User: Which surface of the target does this binder cover? The target is a leucine-rich repeat-containing N-terminal plant-type domain-containing protein from Triticum urartu, and the binder is a 64-residue minibinder.

Target: AAAASSSSSNTTDFETLLCLKLHLSNSPNSVLGSWVQNNSLPFCSWLGVTCNASRVVALDLENSGLNGRIPPCIANLTLLSRIHFPENLLSGHIPAQLGQLSRLSYLNLRSNSLTGSIPNTLSFTSLQVIDVGNNKLSGDIPESLGTLRNLSVYAFLAIA

Starting binder: MSNDALYIEAKGQPAIVKARKRNEVYESALRFLKVFAENNGYKIIKIEPDPEDPNYAIVELEKI

The two are predicted to dock like this:
Amino acid sequence: AAAASSSSSNTTDFETLLCLKLHLSNSPNSVLGSWVQNNSLPFCSWLGVTCNASRVVALDLENSGLNGRIPPCIANLTLLSRIHFPENLLSGHIPAQLGQLSRLSYLNLRSNSLTGSIPNTLSFTSLQVIDVGNNKLSGDIPESLGTLRNLSVYAFLAIA
Amino acid sequence: MSNDALYIEAKGQPAIVKARKRNEVYESALRFLKVFAENNGYKIIKIEPDPEDPNYAIVELEKI
């Protein structure tokens, strides 16, 4: 019953990338401006998008003019293993829904304007690299992140 | 960042971590490091003031 509404299909990945385009930037001439599906440019060929077997597994948008927020819909990219958004102007909170990405192994949000706390739900991922430095994050460093057995690189920056 | 930000970074072994002592995040940084050490086969062998900035502590981990 619930399987028919699953978010793990190619159609869901496409819809999610459109959700990301809407929320990560409002500039039509940014990197995300090229995210328009047509007969000659499927979403796995979009700049910054990496697929494996037609499913999105990585997003690489360093210094790409991102000036919006990271929307919770990013968690619908259920095979996503890599998020690389350093050197942007992203604001708002790190969504707790990132913890739903059980295959997420690399998260780099360094040098943005993110606020709020580091979600403790990140302990439910497979993260090996967490870099959220040089932001406006606050609050406690979740001790549960110490349970990440493969965590080899971490950088936290809390502004008190 | 020049503010009262807590800065924690560790790579390789031994890990050296700087944490600001009087920042309210400091206690949570120590709790994180304790859990990390227990789960990854380290022990905390010393905590001492950073000689370059005594508002920070250096936490040294040793692989068991």
């Amino acid at each position: 019953a619930a399987a028919a509404s699953s978010s793990s299909s190619n159609t869901t990945d496409f819809e999610t990338l459109l959700c990301l385009k809407l929320h990560l930037s409002n500039s039509p001439n940014s990197v995300l401006g090229s995210w328009v599906q047509n007969n000659s440019l499927p979403f796995c060929s979009w700049l910054g998008v990496t697929c494996n077997a037609s499913r999105v597994v990585a997003l690489d948008l360093e210094n790409s003019g991102l000036n919006g927020r990271i929307p919770p819909c990013i968690a619908n990219l259920t095979l996503l293993s890599r998020i690389h958004f350093p050197e942007n102007l992203l604001s708002g909170h790190i969504p707790a829904q990132l913890g739903q990405l059980s295959r997420l192994s690399y998260l780099n949000l360094r040098s943005n304007s993110l606020t709020g706390s580091i979600p403790n739900t990140l302990s439910f991922t497979s993260l090996q690299v967490i870099d959220v430095g040089n932001n406006k994050l606050s609050g406690d460093i979740p001790e549960s992140l110490g349970t990440l057995r493969n965590l080899s690189v971490y950088a936290f920056l809390a502004i008190a | 960042m020049s503010n009262d930000a807590l800065y924690i970074e560790a790579k390789g072994q031994p890990a050296i971590v700087k944490a600001r002592k009087r920042n309210e995040v400091y206690e949570s940084a120590l709790r994180f490091l304790k859990v990390f050490a227990e789960n990854n086969g380290y022990k905390i062998i010393k905590i001492e003031p950073d000689p370059e900035d005594p508002n920070y502590a250096i936490v040294e981990l040793e692989k068991i």

Advisor: It covers the stretch from target D140 to I159, where acidic D140 and E143 adjoin a largely nonpolar patch including I141, L145, G146 and L151. Every structure and outcome here is computed, with nothing measured in a lab.

User: Binder L6 touches target I141, R31 forms salt bridges with target D140 and E143, and F36 meets target Y154. Does swapping L to A at position 6, R to F at 31 and F to D at 36 improve binding, or is it a liability?

Advisor: It's a large predicted liability, leaving no reliable pose. Losing both charge pairing and nonpolar contact is the likely cause.

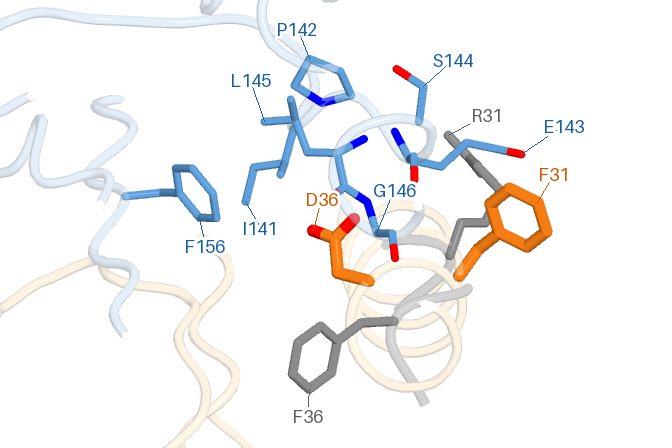
R to F at 31 and F to D at 36 are overlaid on the earlier pose near target E143 and G146, with old side chains gray, new ones orange and target residues blue. Throughout, dashed lines are the polar contacts of just the one model drawn; the text goes by what most predictions agree on, which may be fewer bonds.

User: What's the verdict on A to F at position 10, N to F at 23, R to K at 31 and F to Q at 32? Binder A10 grazes target S152 and V153, N23 has no steady contact, R31 makes the salt bridges, and F32 nestles among target I141, L145, G146, L151, Y154 and F156.

Advisor: Unfavorable: much weaker predicted binding, without a dependable placement. Polar glutamine probably suits that greasy patch poorly, though the other swaps may contribute.

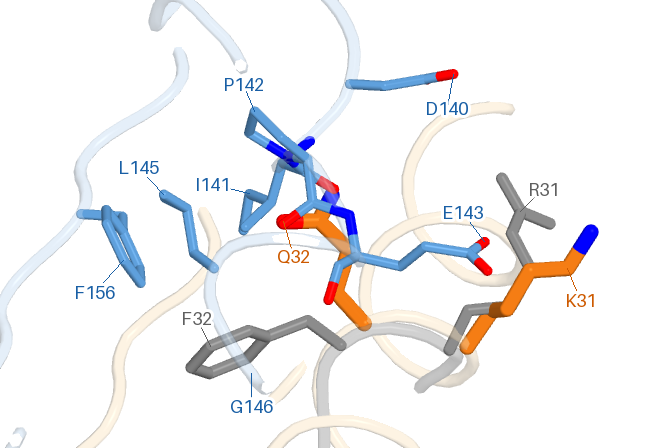
F to Q at 32 and R to K at 31 are overlaid on the earlier pose near target D140, I141 and E143.

User: Where does a design with A to G at position 10, K to R at 11, F to Q at 32 and F to V at 36 land? Binder A10 and K11 brush target S152, while the phenylalanines cover the nonpolar patch.

Advisor: Far below the running best in the predictions, with its pose uncertain. Removing both rings plausibly strips away much of the helix's packing surface.

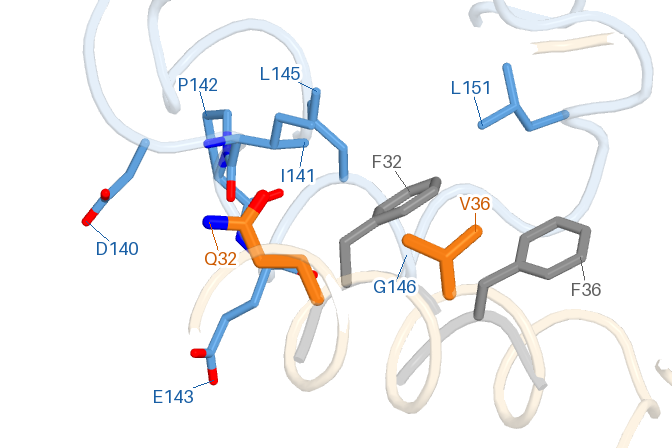
F to Q at 32 and F to V at 36 are overlaid on the earlier pose near target I141, L145 and L151.

User: Binder A10 lies at the interface's edge, Q13 makes no lasting contact, and V35 rests on target G146. Is swapping A to T at position 10, Q to K at 13 and V to E at 35 harmful or helpful?

Advisor: Very harmful, as modelled, and no convincing complex emerges. Glutamate may bury a charge against target G146, close to acidic E143.

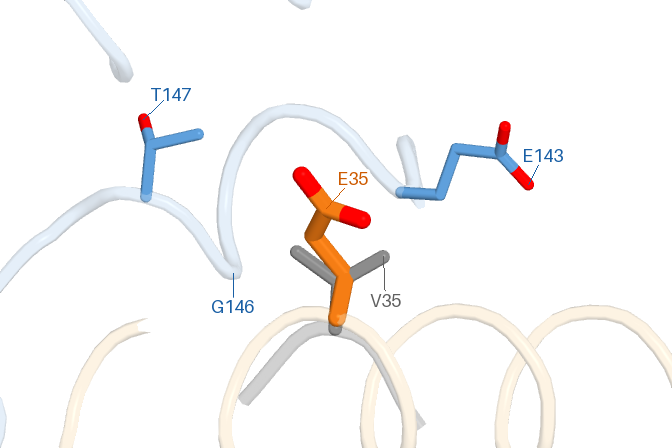
V to E at 35 appears with target E143, G146 and T147.

User: Binder N3 skims target I159, L6 touches target I141, and A57 has no steady partner. Does swapping N to S at position 3, L to F at 6 and A to T at 57 improve binding or hurt it?

Advisor: Neither; it's predicted to be neutral, so the starting design stays. F6 still meets target I141, suggesting that another hydrophobic residue can serve there. S3 and T57 make no steady contact, and binder F36 loses target Y154.

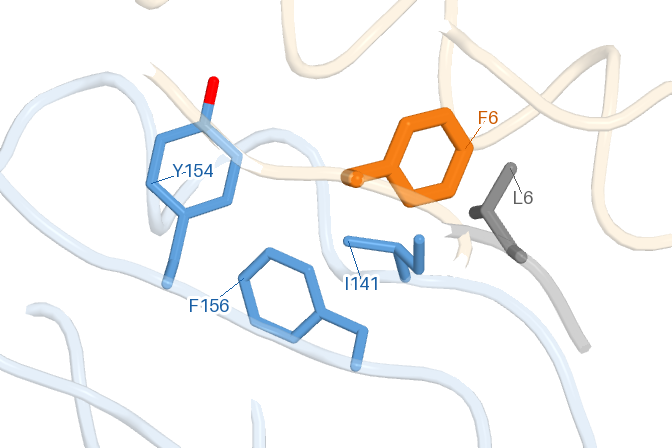
L to F at 6 appears near target I141, Y154 and F156, with the old binder overlaid on the new pose.

User: What's the verdict on E to Q at position 9, E to L at 24 and F to L at 32? Binder E9 has no regular contact, E24 grazes target D140, and F32 sits in the nonpolar patch.

Advisor: Unfavorable: binding is expected to be far weaker, and the pose is unresolved. Leucine is still hydrophobic, so the ring's size and shape may matter, but this swap isn't isolated.

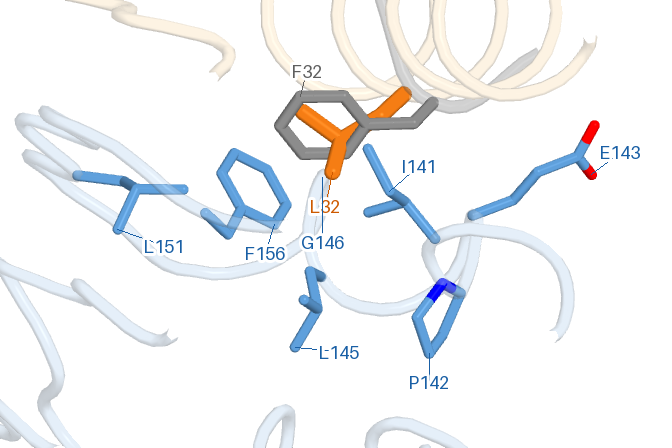
F to L at 32 appears with target I141, L145 and L151.

User: Binder S28 touches target D140 and hydrogen-bonds to target I141's backbone. N39 touches target T147 and makes a backbone hydrogen bond with target R149. Where does S to L at position 28 with N to W at 39 land?

Advisor: It's computed to fall far below the running best, with no trustworthy pose. Bulky replacements probably crowd sites suited to small polar residues.

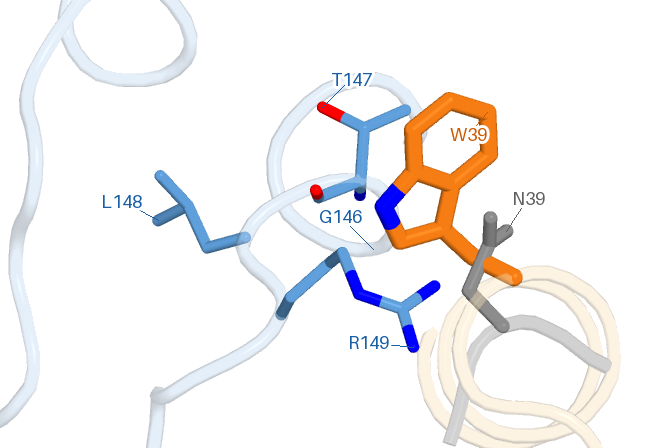
N to W at 39 appears with target T147, L148 and R149.

User: Is swapping L to V at position 6, E to R at 9, F to R at 32 and F to L at 36 harmful or helpful? Apart from E9, these binder residues all lie against the target's nonpolar patch.

Advisor: Strongly harmful in the prediction, which can't place the binder reliably. Burying a charge at 32 is one likely cost.

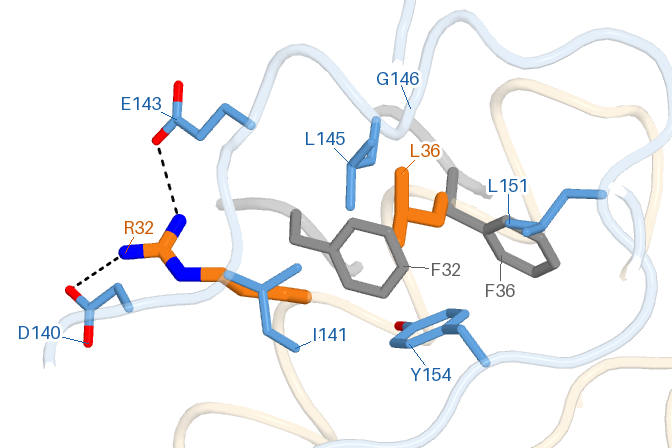
F to R at 32 and F to L at 36 appear with target I141, L151 and Y154.

User: Binder A5 contacts target L157 and I159, and R31 pairs with the target's acids. Does A to Y at position 5 with R to N at 31 improve binding, or is it a liability?

Advisor: It's a predicted liability. Y5 keeps target L157 but loses I159, and N31 touches target E143 without any salt bridge. The missing positive charge may explain the drop, although tyrosine could share the blame.

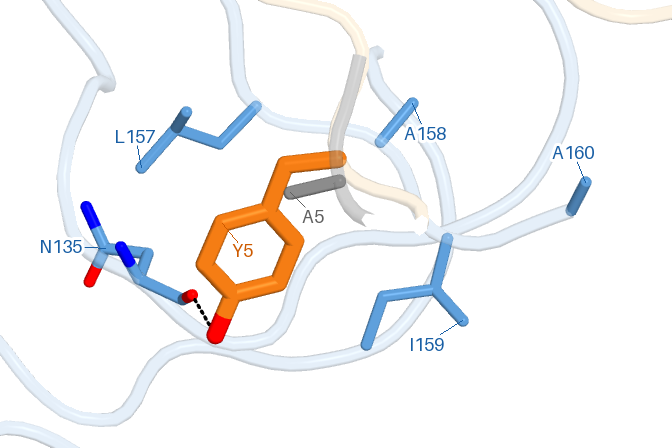
A to Y at 5 appears with target L157, A158 and I159.

User: What's the verdict on L to D at position 6 and S to R at 28? Both original binder residues engage target I141.

Advisor: Unfavorable: far weaker modelled binding, with no settled pose. Aspartate is a poor partner for isoleucine, and arginine may be too large despite the nearby target D140.

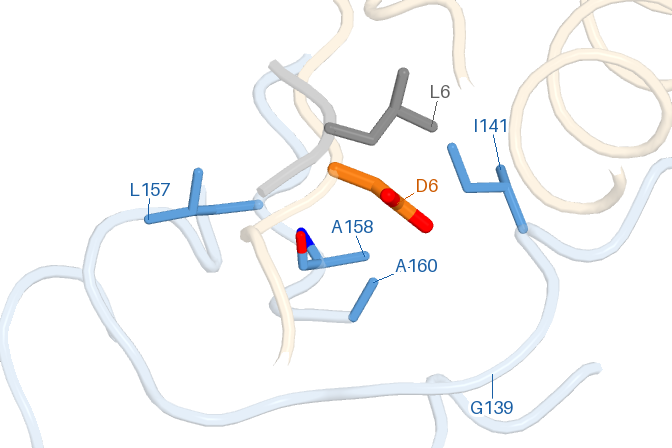
L to D at 6 is overlaid on the earlier pose near target I141 and L157.

User: Binder I8 leans on target Y154, E9 lacks a steady contact, and S28 bonds to target I141's backbone. Where does swapping I to A at position 8, E to G at 9 and S to H at 28 land?

Advisor: Far below the running best, by prediction, and its placement is doubtful. Lost packing, a looser loop and crowding at 28 could all contribute.

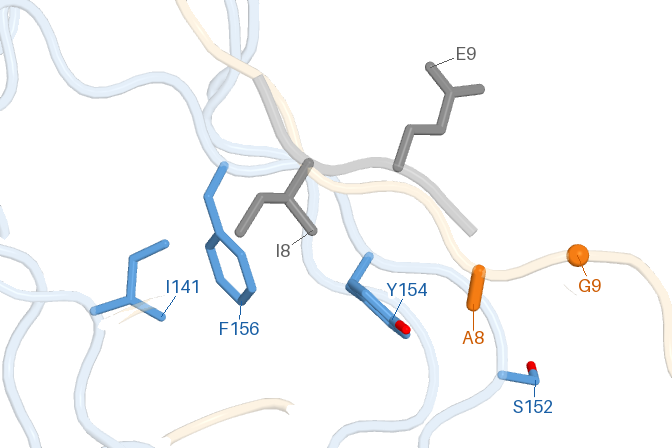
I to A at 8 and E to G at 9 are overlaid on the earlier pose near target S152 and Y154.

User: Is swapping I to M at position 8, K to R at 18 and E to K at 27 harmful or helpful? Of these binder residues, only I8 has a steady contact, with target Y154.

Advisor: Helpful, as predicted, and this becomes the running best. M8 lies against target Y154 and adds a backbone-to-backbone hydrogen bond with it, while R18 and K27 remain unengaged. Unbranched methionine may let the strands settle closer, though it can't take sole credit.

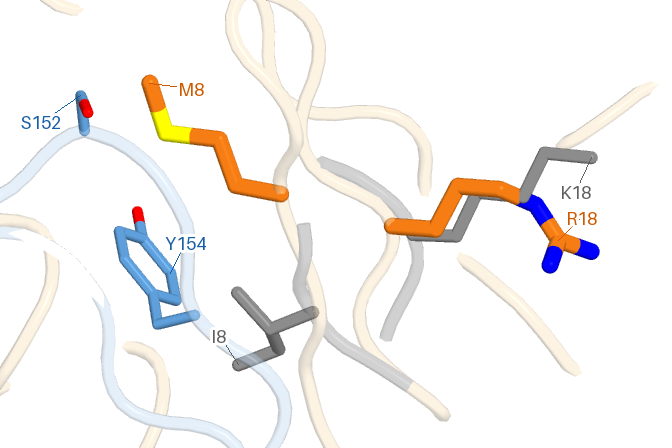
I to M at 8 and K to R at 18 appear with target S152 and Y154, with the old binder overlaid on the new pose.

User: Binder A10 now shares a backbone hydrogen bond with target S152, while A15 and I45 have no steady contacts. Does swapping A to N at position 10, A to I at 15 and I to V at 45 improve binding or hurt it?

Advisor: It improves predicted binding, and all three swaps carry forward. N10 rests against target S152 in place of that bond. Binder S28 gains packing with target I141, while F36 loses target L151 and N40 loses target R149. These mixed changes don't clearly explain the gain.

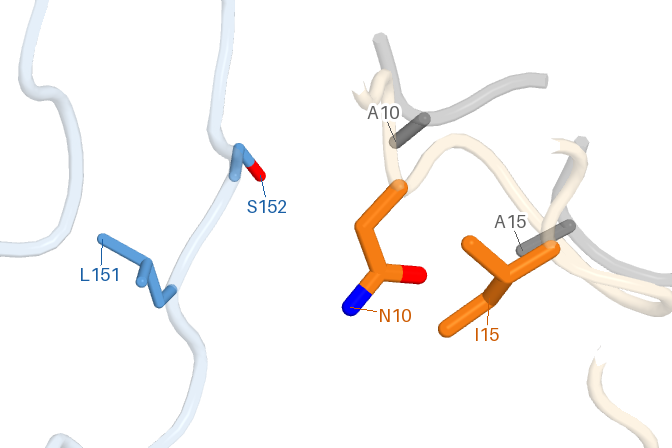
A to N at 10 and A to I at 15 appear with target L151 and S152.

User: Binder L6 now touches target I141 and F156, pairing backbones with the latter. Y7 brushes target Y154 and A155, and S28 sits against target D140 and I141. What's the verdict on L to W at position 6, Y to F at 7 and S to M at 28?

Advisor: Unfavorable: much weaker computed binding, and no credible pose. Tryptophan and methionine may overfill the space around target I141, and serine's hydroxyl is gone.

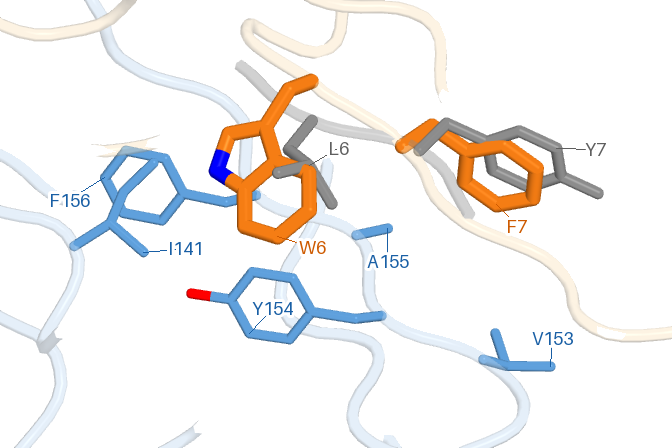
L to W at 6 and Y to F at 7 appear with target I141, Y154 and F156.

User: Binder Q13 has no steady partner, and R22 just reaches target I159. Where does Q to D at position 13 with R to E at 22 land?

Advisor: Above the running best in the predictions, so both are kept. E22 now packs against target I159, while D13 stays unengaged. A closer loop fit may help, since isoleucine offers no charge to pair with.

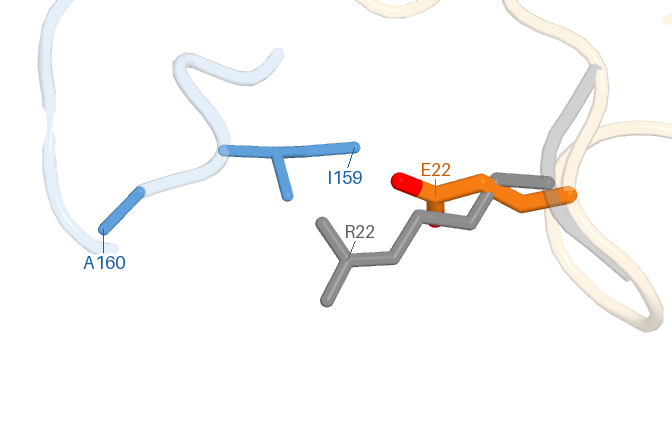
R to E at 22 appears with target I159 and A160.

User: Binder A5 touches target L157, E24 grazes target D140, and S28 still bonds to target I141. Is swapping A to Q at position 5, E to H at 24 and S to D at 28 harmful or helpful?

Advisor: Very harmful to the modelled complex. Q5 pairs backbones with target F156 and touches target F156 through A158, while H24 has no steady contact. D28 loses the hydrogen bond and sits close to target D140. Binder R31 loses its bridge to that acid, and V25 loses target L157. Repulsion between the aspartates probably outweighs any gain.

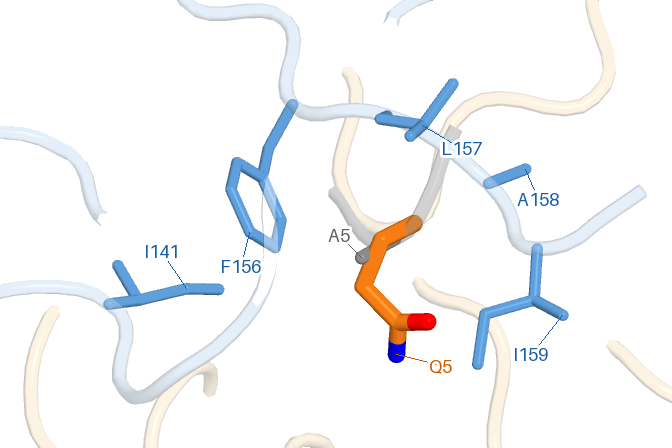
A to Q at 5 appears with target F156, L157 and A158.

User: Does swapping A to I at position 19, K to R at 21, N to E at 23 and N to D at 55 improve binding, or is it a liability? None of these binder residues steadily touches the target.

Advisor: It improves predicted binding and becomes the running best. The new residues make no steady contact either, but binder D4 gains target A155 and E9 gains target Y154. The effect may be indirect, and the contacts don't reveal its cause.

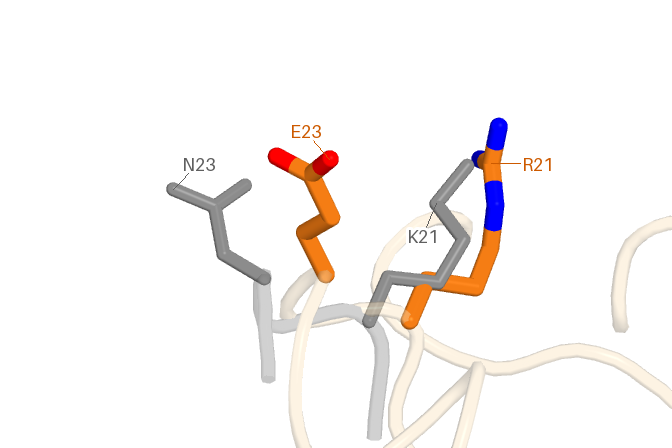
N to E at 23 and K to R at 21 appear with no target residue near enough to draw.

User: Which design is best overall?

Advisor: That one, which is predicted to bind far better than the start and has a confidently modelled interface. It carries M8, N10, D13, I15, R18, I19, R21, E22, E23, K27, V45 and D55.

Final binder: MSNDALYMENKGDPIIVRIRREEEVYKSALRFLKVFAENNGYKIVKIEPDPEDPDYAIVELEKI

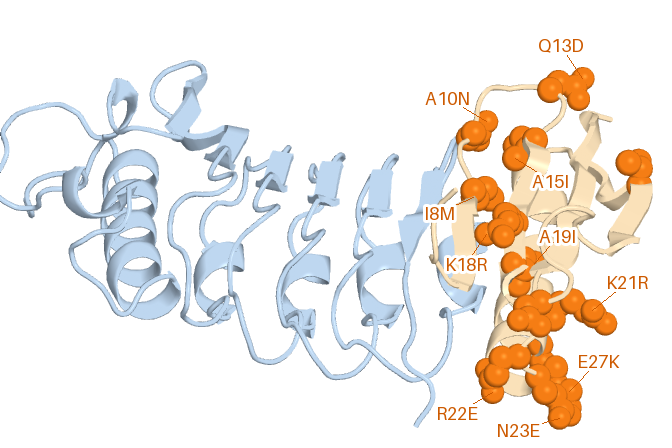
The whole final complex shows the target in pale blue and the binder in pale orange, with side chains that differ from the start as orange spheres.

User: What does this target want from a binder?

Advisor: On the binder's helix, the predictions favor small, hydrogen-bonding S28 against target I141's backbone, positive R31 beside target D140 and E143, and aromatic F32 in the nonpolar patch. Hydrophobic V35 and F36 cover target G146, while polar N39 and N40 meet target T147 through N150.

Along the binder's first strand, they favor backbone pairing, finally with target V153 and A155, and hydrophobic side chains at 6 and 8 against target I141 and L151. At the edges, binder D4 forms a salt bridge with target R110, N10 hydrogen-bonds to target L151 and S152, and E22 meets target I159.

They disfavor bulk or negative charge at 28, losing the charge at 31, replacing the ring at 32, and acids at 6, 35 or 36. Because every design combines swaps, these preferences remain inferences.